The target was a DUF6221 family protein from Arthrobacter, and the sequence used may represent one domain of it.

Target sequence: MADIIEFLEARLSEDEAESLDSLEREPCPESWANIIATRILLECAVKRKIIAHFNRIDWDYEPAGDQDYMEKFLFIIAEPYMDHPDYQPDWRQ

Its binding site was mostly helical, with a hydrophobic surface bordered by charged side chains. A 74-residue minibinder met this site with two helices and their connecting loop.

Starting binder: SIAAEALKAIARHILQSLVDLFHFVKADGDGERALEAMILILLDVGEDFLRRSGFTDEEIRRELEKFERELRKN

Predicted complex (target, then binder):
């Protein structure tokens, strides 16, 4: 659980940095490059807020079935990064 | 403006993607307390996201009502 969250935060930081660089290079808000970078940043913000909620869960207290649901969310969020060398095969659904 | 409308369209698409993700996860499990907790989390995330995307308070209320209905569909 903690390993996938650490992985995701690193990948989100990388995506955010690339998108901010793209906005700096193409500041016109109506360009496709700007719109794509804006979408990626908004998606990262959503993913980070979901991860923040999951970080607050008391894993020692929660029933195993509920933990399986929450893990599945994280595994699906991680799917775009499955080609990254730090991605772990056990996260694959 | 065109950019503002594009941003709102992106936000609606992202909300629909969260609905689809939730139902995919729901189909694989049976934890009703966890599903309710996830709905509440997604509503909080959705409200914040709509506000960041430039929706007015009135628009947010309408979009969240639709979003909640979609999350609670069977």
């Amino acid at each position: 659980m903690a390993d996938i969250i650490e992985f995701l935060e690193a990948r989100l930081s990388e995506d955010e940095a690339e998108s901010l660089d793209s906005l700096e290079r193409e500041p016109c808000p109506e360009s496709w490059a700007n719109i794509i970078a804006t979408r990626i940043l908004l998606e990262c913000a959503v993913k980070r807020k979901i991860i923040a909620h999951f970080n607050r869960i008391d894993w020692d207290y929660e029933p195993a079935g509920d933990q399986d649901y929450m893990e599945k969310f994280l595994f699906i969020i991680a799917e775009p990064y499955m080609d990254h060398p730090d991605y772990q095969p056990d996260w694959r659904q | 403006s065109i950019a503002a409308e594009a941003l709102k369209a992106i936000a609606r698409h992202i909300l629909q993607s969260l609905v689809d993700l939730f139902h995919f996860v729901k189909a694989d499990g049976d934890g009703e307390r966890a599903l309710e907790a996830m709905i509440l989390i997604l509503l909080d995330v959705g409200e914040d996201f709509l506000r960041r995307s430039g929706f007015t308070d009135e628009e947010i209320r309408r979009e969240l009502e639709k979003f909640e209905r979609e999350l609670r569909k069977n």

The target's L42, V46, Y69, M70, F73 and I76 offered nonpolar packing, while its R39, K49, H53 and K72 offered polar partners. All structures and effects on binding described here were computed, and none was tested by experiment.

## Design 1: A34F

With A34F in its second helix, the binder ranked lower than the starting design. The alanine had rested against the target's D66 and Y69. The variant could not be placed reliably on the target, so crowding by the larger ring was only a possible explanation.

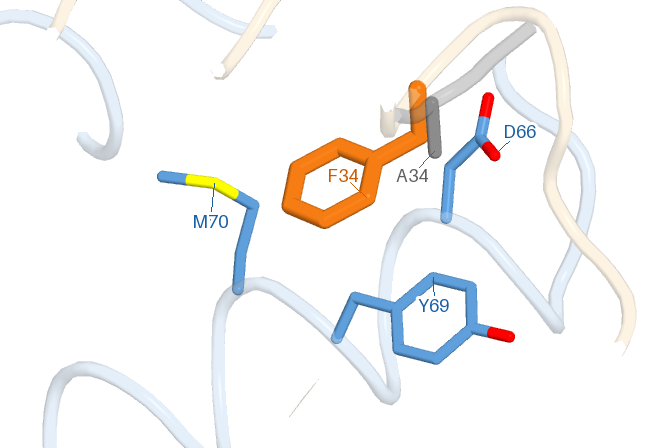
A34F beside target D66, Y69 and M70, with the old side chain gray, the new one orange and target residues blue. Here and below, any dashes link polar atoms that lie close in one sampled model; a bond that most other predictions lack is treated as absent in the text.

## Design 2: I10A

The first-helix substitution I10A underperformed the starting design in silico. Isoleucine had packed against the target's R39, and shortening it may have removed useful support, but no dependable complex emerged to confirm this.

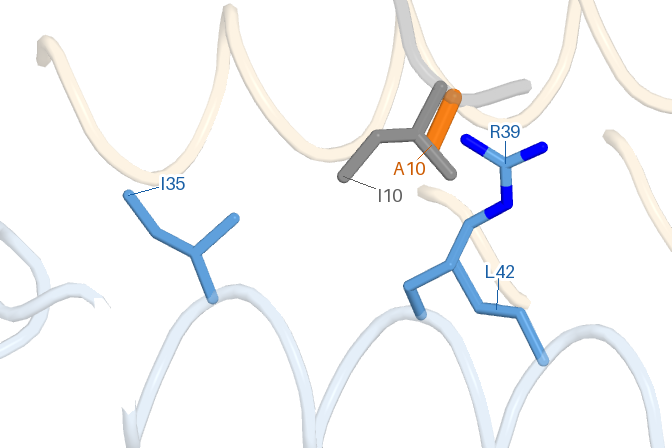
I10A with target I35, R39 and L42.

## Design 3: M38F

M38F, in the second helix, ranked worse than the start. Methionine had contacted the target's Y69, M70 and F73. Its flexible chain may have fitted among them more easily than a rigid ring, although the variant's binding geometry remained uncertain.

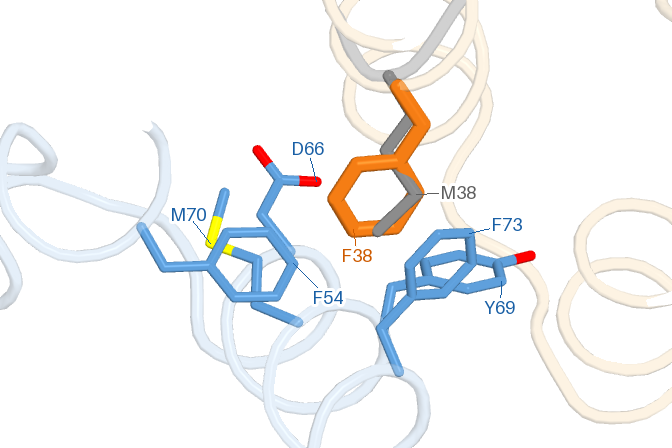
M38F among target F54, D66, Y69, M70 and F73.

## Design 4: I41H

The modelled interaction got weaker when I41H was made in the starting design. This second-helix isoleucine had lain against the target's H53. The flatter, more polar histidine perhaps replaced that packing poorly, but its contacts could not be assigned with confidence.

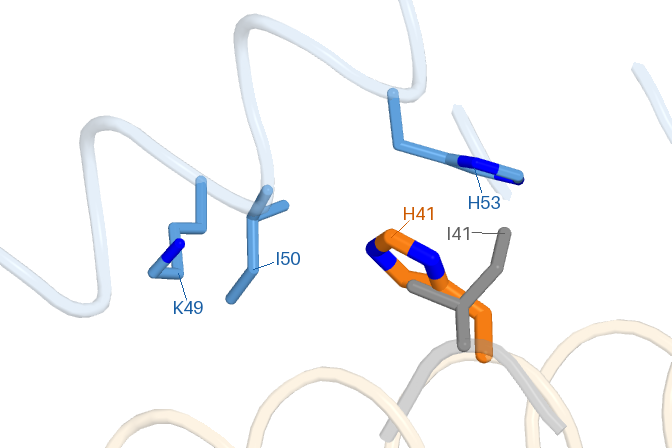
I41H near target K49, I50 and H53.

## Design 5: L21A

L21A, in the first helix, ranked far higher than the start and became the best design so far. Alanine still touched the target's F73 and I76, as leucine had. Elsewhere, binder A3 gained packing with target I35, binder L18 with target F73, and binder I41 with target F54. These gains on both helices suggested that leucine had been too bulky, and that a methyl group let the whole binder settle more closely.

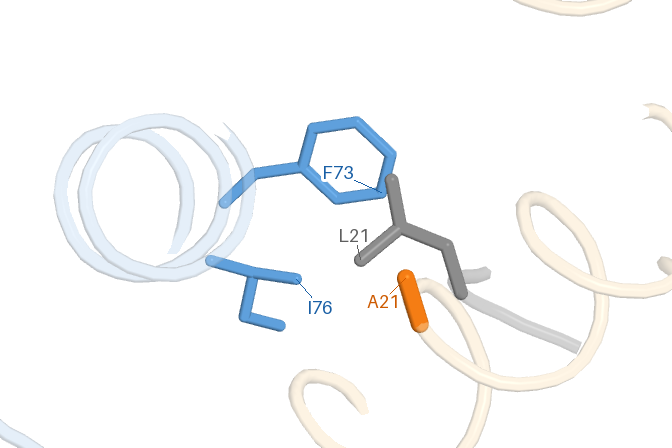
L21A facing target F73 and I76.

## Design 6: F24R

Adding F24R to the L21A design strengthened the modelled interaction, and the substitution was carried forward. On the first helix, phenylalanine had packed against the target's I76 and Q93. Arginine kept the I76 contact and formed a salt bridge with target E79. Its hydrocarbon stem and charged tip probably suited this boundary between nonpolar and acidic surface.

Binder L18 also shifted from target F73 to V46, while binder A3 and L35 lost their packing with target I35 and Y69, respectively.

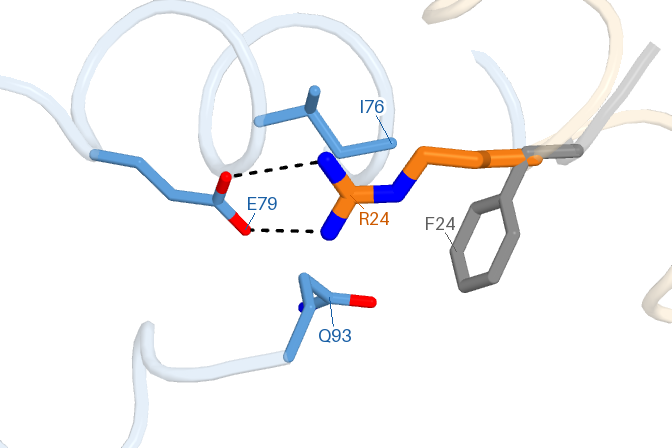
F24R with target I76, E79 and Q93.

## Design 7: A3Q

A3Q, near the beginning of the first helix, ranked far worse than the best design so far. Alanine had only grazed P29 and E30 in a target loop, whereas glutamine packed against P29. Binder F22 gained contact with target F73, but binder A34 lost target D66, and binder M38 lost target Y69 and M70. The longer side chain may have tilted the binder, disturbing packing at the other end of the interface.

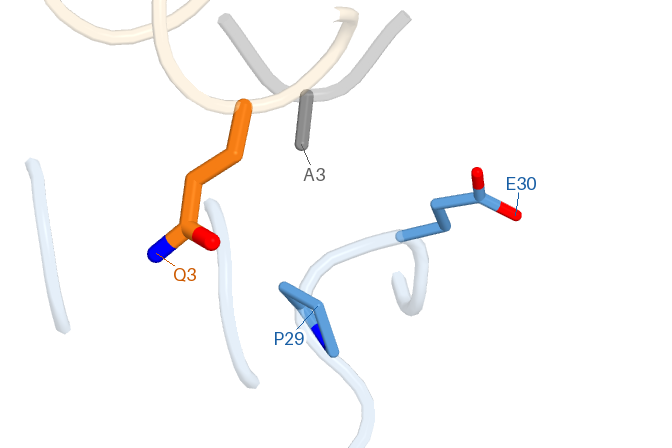
A3Q beside target P29 and E30.

## Design 8: D30P

The loop substitution D30P ranked about level with the best design so far and was not retained. A backbone hydrogen bond to the target's Y69 gave way to proline packing against the same tyrosine, possibly an even exchange.

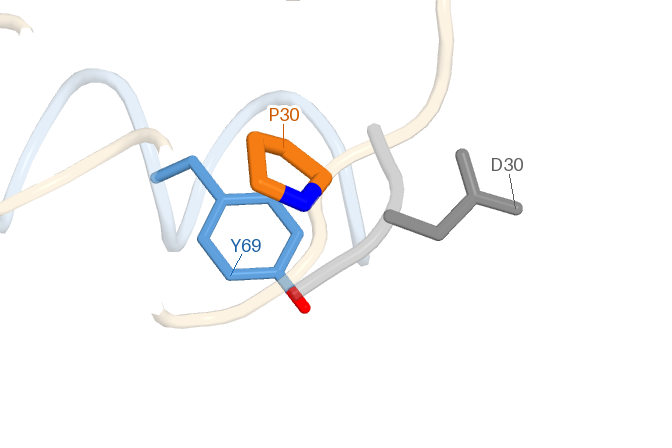
D30P next to target Y69.

## Design 9: I2R

I2R left the ranking essentially unchanged, and the best design so far stood. At this end of the first helix, both isoleucine and arginine merely brushed the target's E30. Placing a positive charge near the glutamate did not produce a salt bridge.

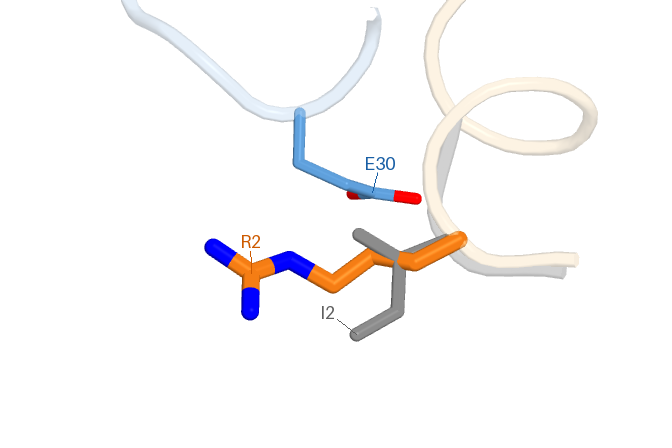
I2R near target E30.

## Design 10: F49A

F49A, in the second helix, outperformed the best design so far in silico and was kept alongside L21A and F24R. Phenylalanine had packed against the target's L42 and V46, which alanine scarcely reached. However, binder I14 now met target V46, and binder R52 lay against target L42 and A45. Removing the ring apparently let other side chains cover the same hydrophobic patch, perhaps with a better fit.

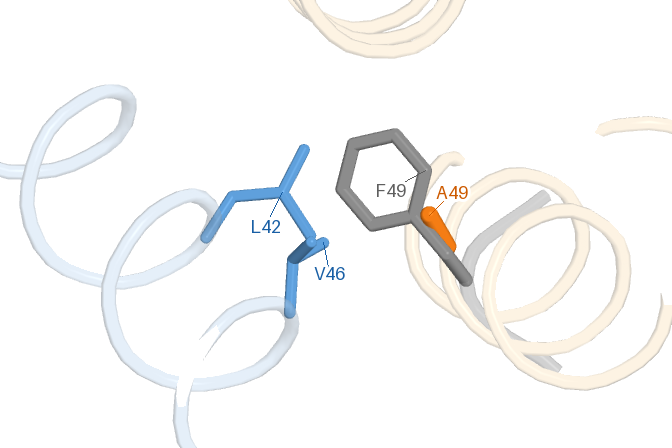
F49A opposite target L42 and V46.

## Design 11: D30P with A49 present

Made in the new best design so far, D30P again ranked about the same and was left out. Proline once more traded a backbone hydrogen bond for packing against target Y69. Binder G31 also lost its backbone hydrogen bond to that tyrosine, while binder A3 gained one to target E30, which may have compensated.

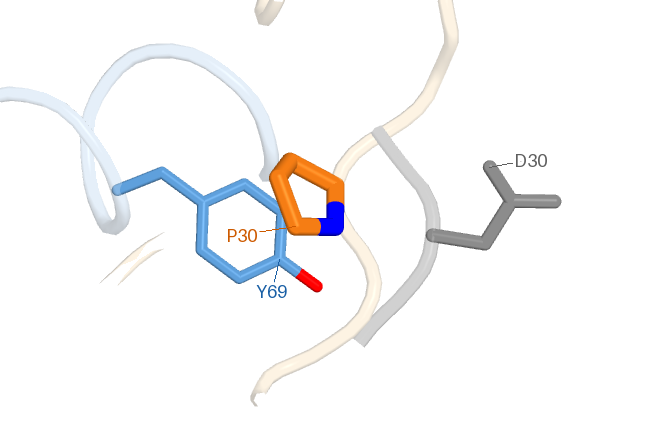
D30P beside target Y69.

## Design 12: A34F with A21, R24 and A49 present

This time A34F ranked roughly equal to the best design so far, and it was not adopted. The ring kept alanine's contacts with target D66 and Y69 and reached M70, while binder A3 gained a backbone hydrogen bond to target E30. Binder M38, though, lost its packing with target Y69 and M70, so the ring seemed to take over a neighbour's role. The cost seen in the starting design evidently depended on the rest of the binder.

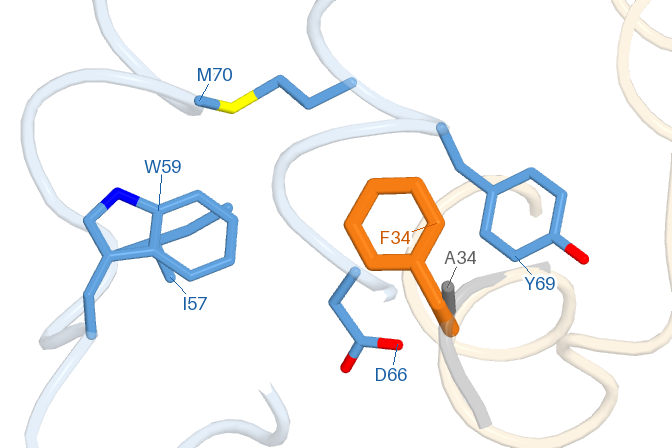
A34F among target I57, W59, D66, Y69 and M70.

## Design 13: I10A with A21, R24 and A49 present

I10A now made little difference to the modelled interaction, and the best design so far kept isoleucine. Alanine still packed against target R39. Binder A3 moved off target P29 onto E30 and I35, forming a backbone hydrogen bond to E30. The improved interface may have absorbed a loss of bulk that the starting design could not.

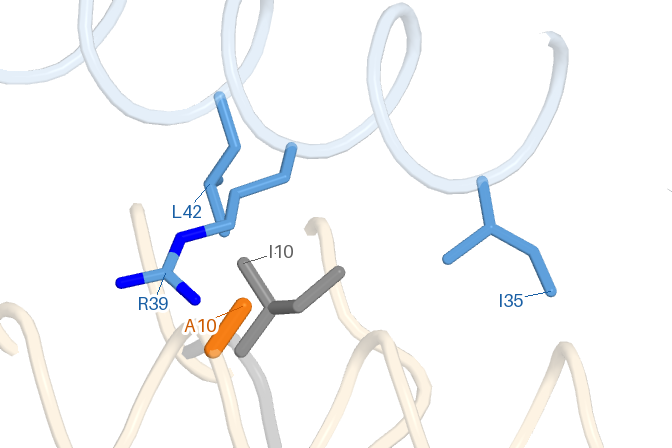
I10A beside target I35, R39 and L42.

## Design 14: G31S

G31S, in the binder's loop, was expected to bind about as strongly as the best design so far and was not carried forward. Serine preserved glycine's backbone hydrogen bond to target Y69, packed against that residue and added a hydrogen bond to target D66. The contacts did not explain why these additions brought no advantage.

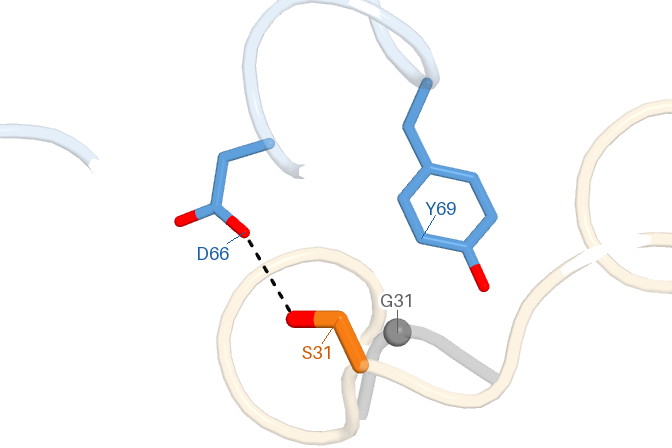
G31S with target D66 and Y69.

## Design 15: D48S

The second-helix substitution D48S ranked on a par with the best design so far, which stayed unchanged. Serine packed against target K49 as aspartate had, suggesting that the charge here was dispensable. Binder R24 gained a backbone hydrogen bond to target K72, while binder R33 lost a salt bridge with target E62.

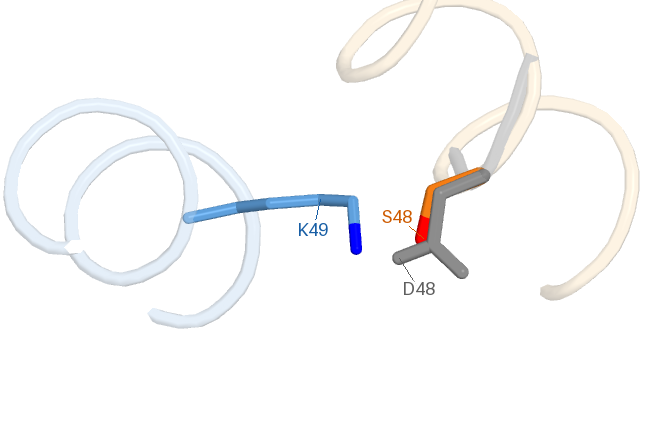
D48S next to target K49.

## Design 16: D28E

With D28E, at the end of the first helix, the ranking hardly moved, and the best design so far kept aspartate. Both acids packed against the target's K72 and formed a salt bridge with it. The flexible lysine could probably accommodate either length.

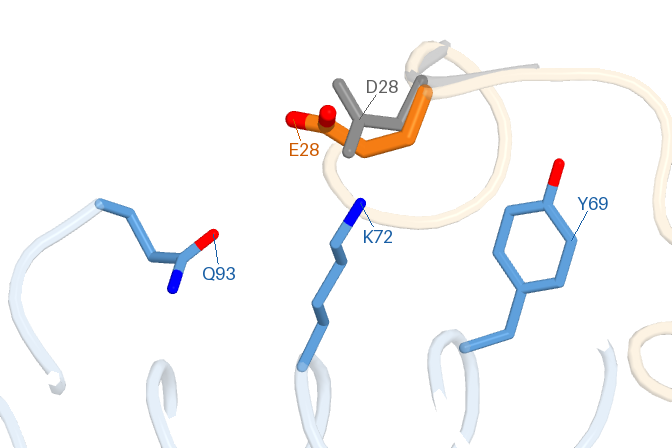
D28E with target Y69, K72 and Q93.

## The resulting interface

The best design overall combined L21A, F24R and F49A. It ranked far higher than the start, and its interface was predicted with confidence.

Final binder: SIAAEALKAIARHILQSLVDAFHRVKADGDGERALEAMILILLDVGEDALRRSGFTDEEIRRELEKFERELRKN

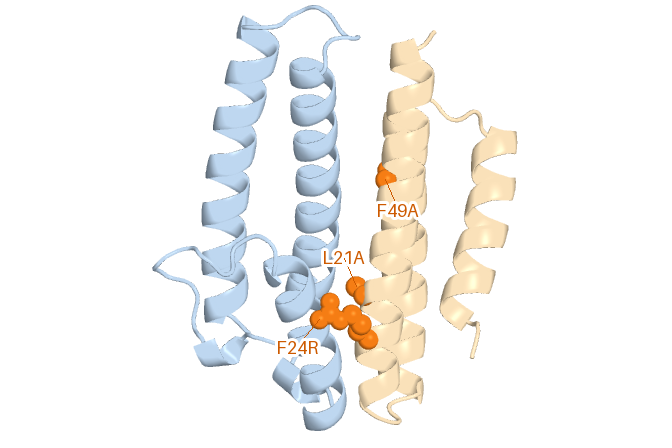
The whole final complex, with the target pale blue, the binder pale orange and side chains that differ from the start as orange spheres.

The predictions favored a hydrophobic binder face, with I14 and L18 against target V46, A21, V25, M38 and L42 around target F73, I41 against target H53 and F54, and V45 against target V46, K49 and I50. Complementary charges bordered it: binder R24 paired with target E79, binder D28 with target K72, binder R33 with target E62 and D66, and binder D44 with target K49. The backbone of the binder's loop hydrogen-bonded to target Y69.

Among the variants compared, the models preferred alanine at binder positions 3, 21 and 49, and at 24 an arginine that could both pack and pair with an acid. They argued against the bulk of glutamine at 3, leucine at 21 and phenylalanine at 49. M38F and I41H were also disfavored, though tried only in the starting design, whereas A34F and I10A became tolerable once the interface had improved. Above all, this target appeared to favor side chains small enough to let both binder helices pack against it at once.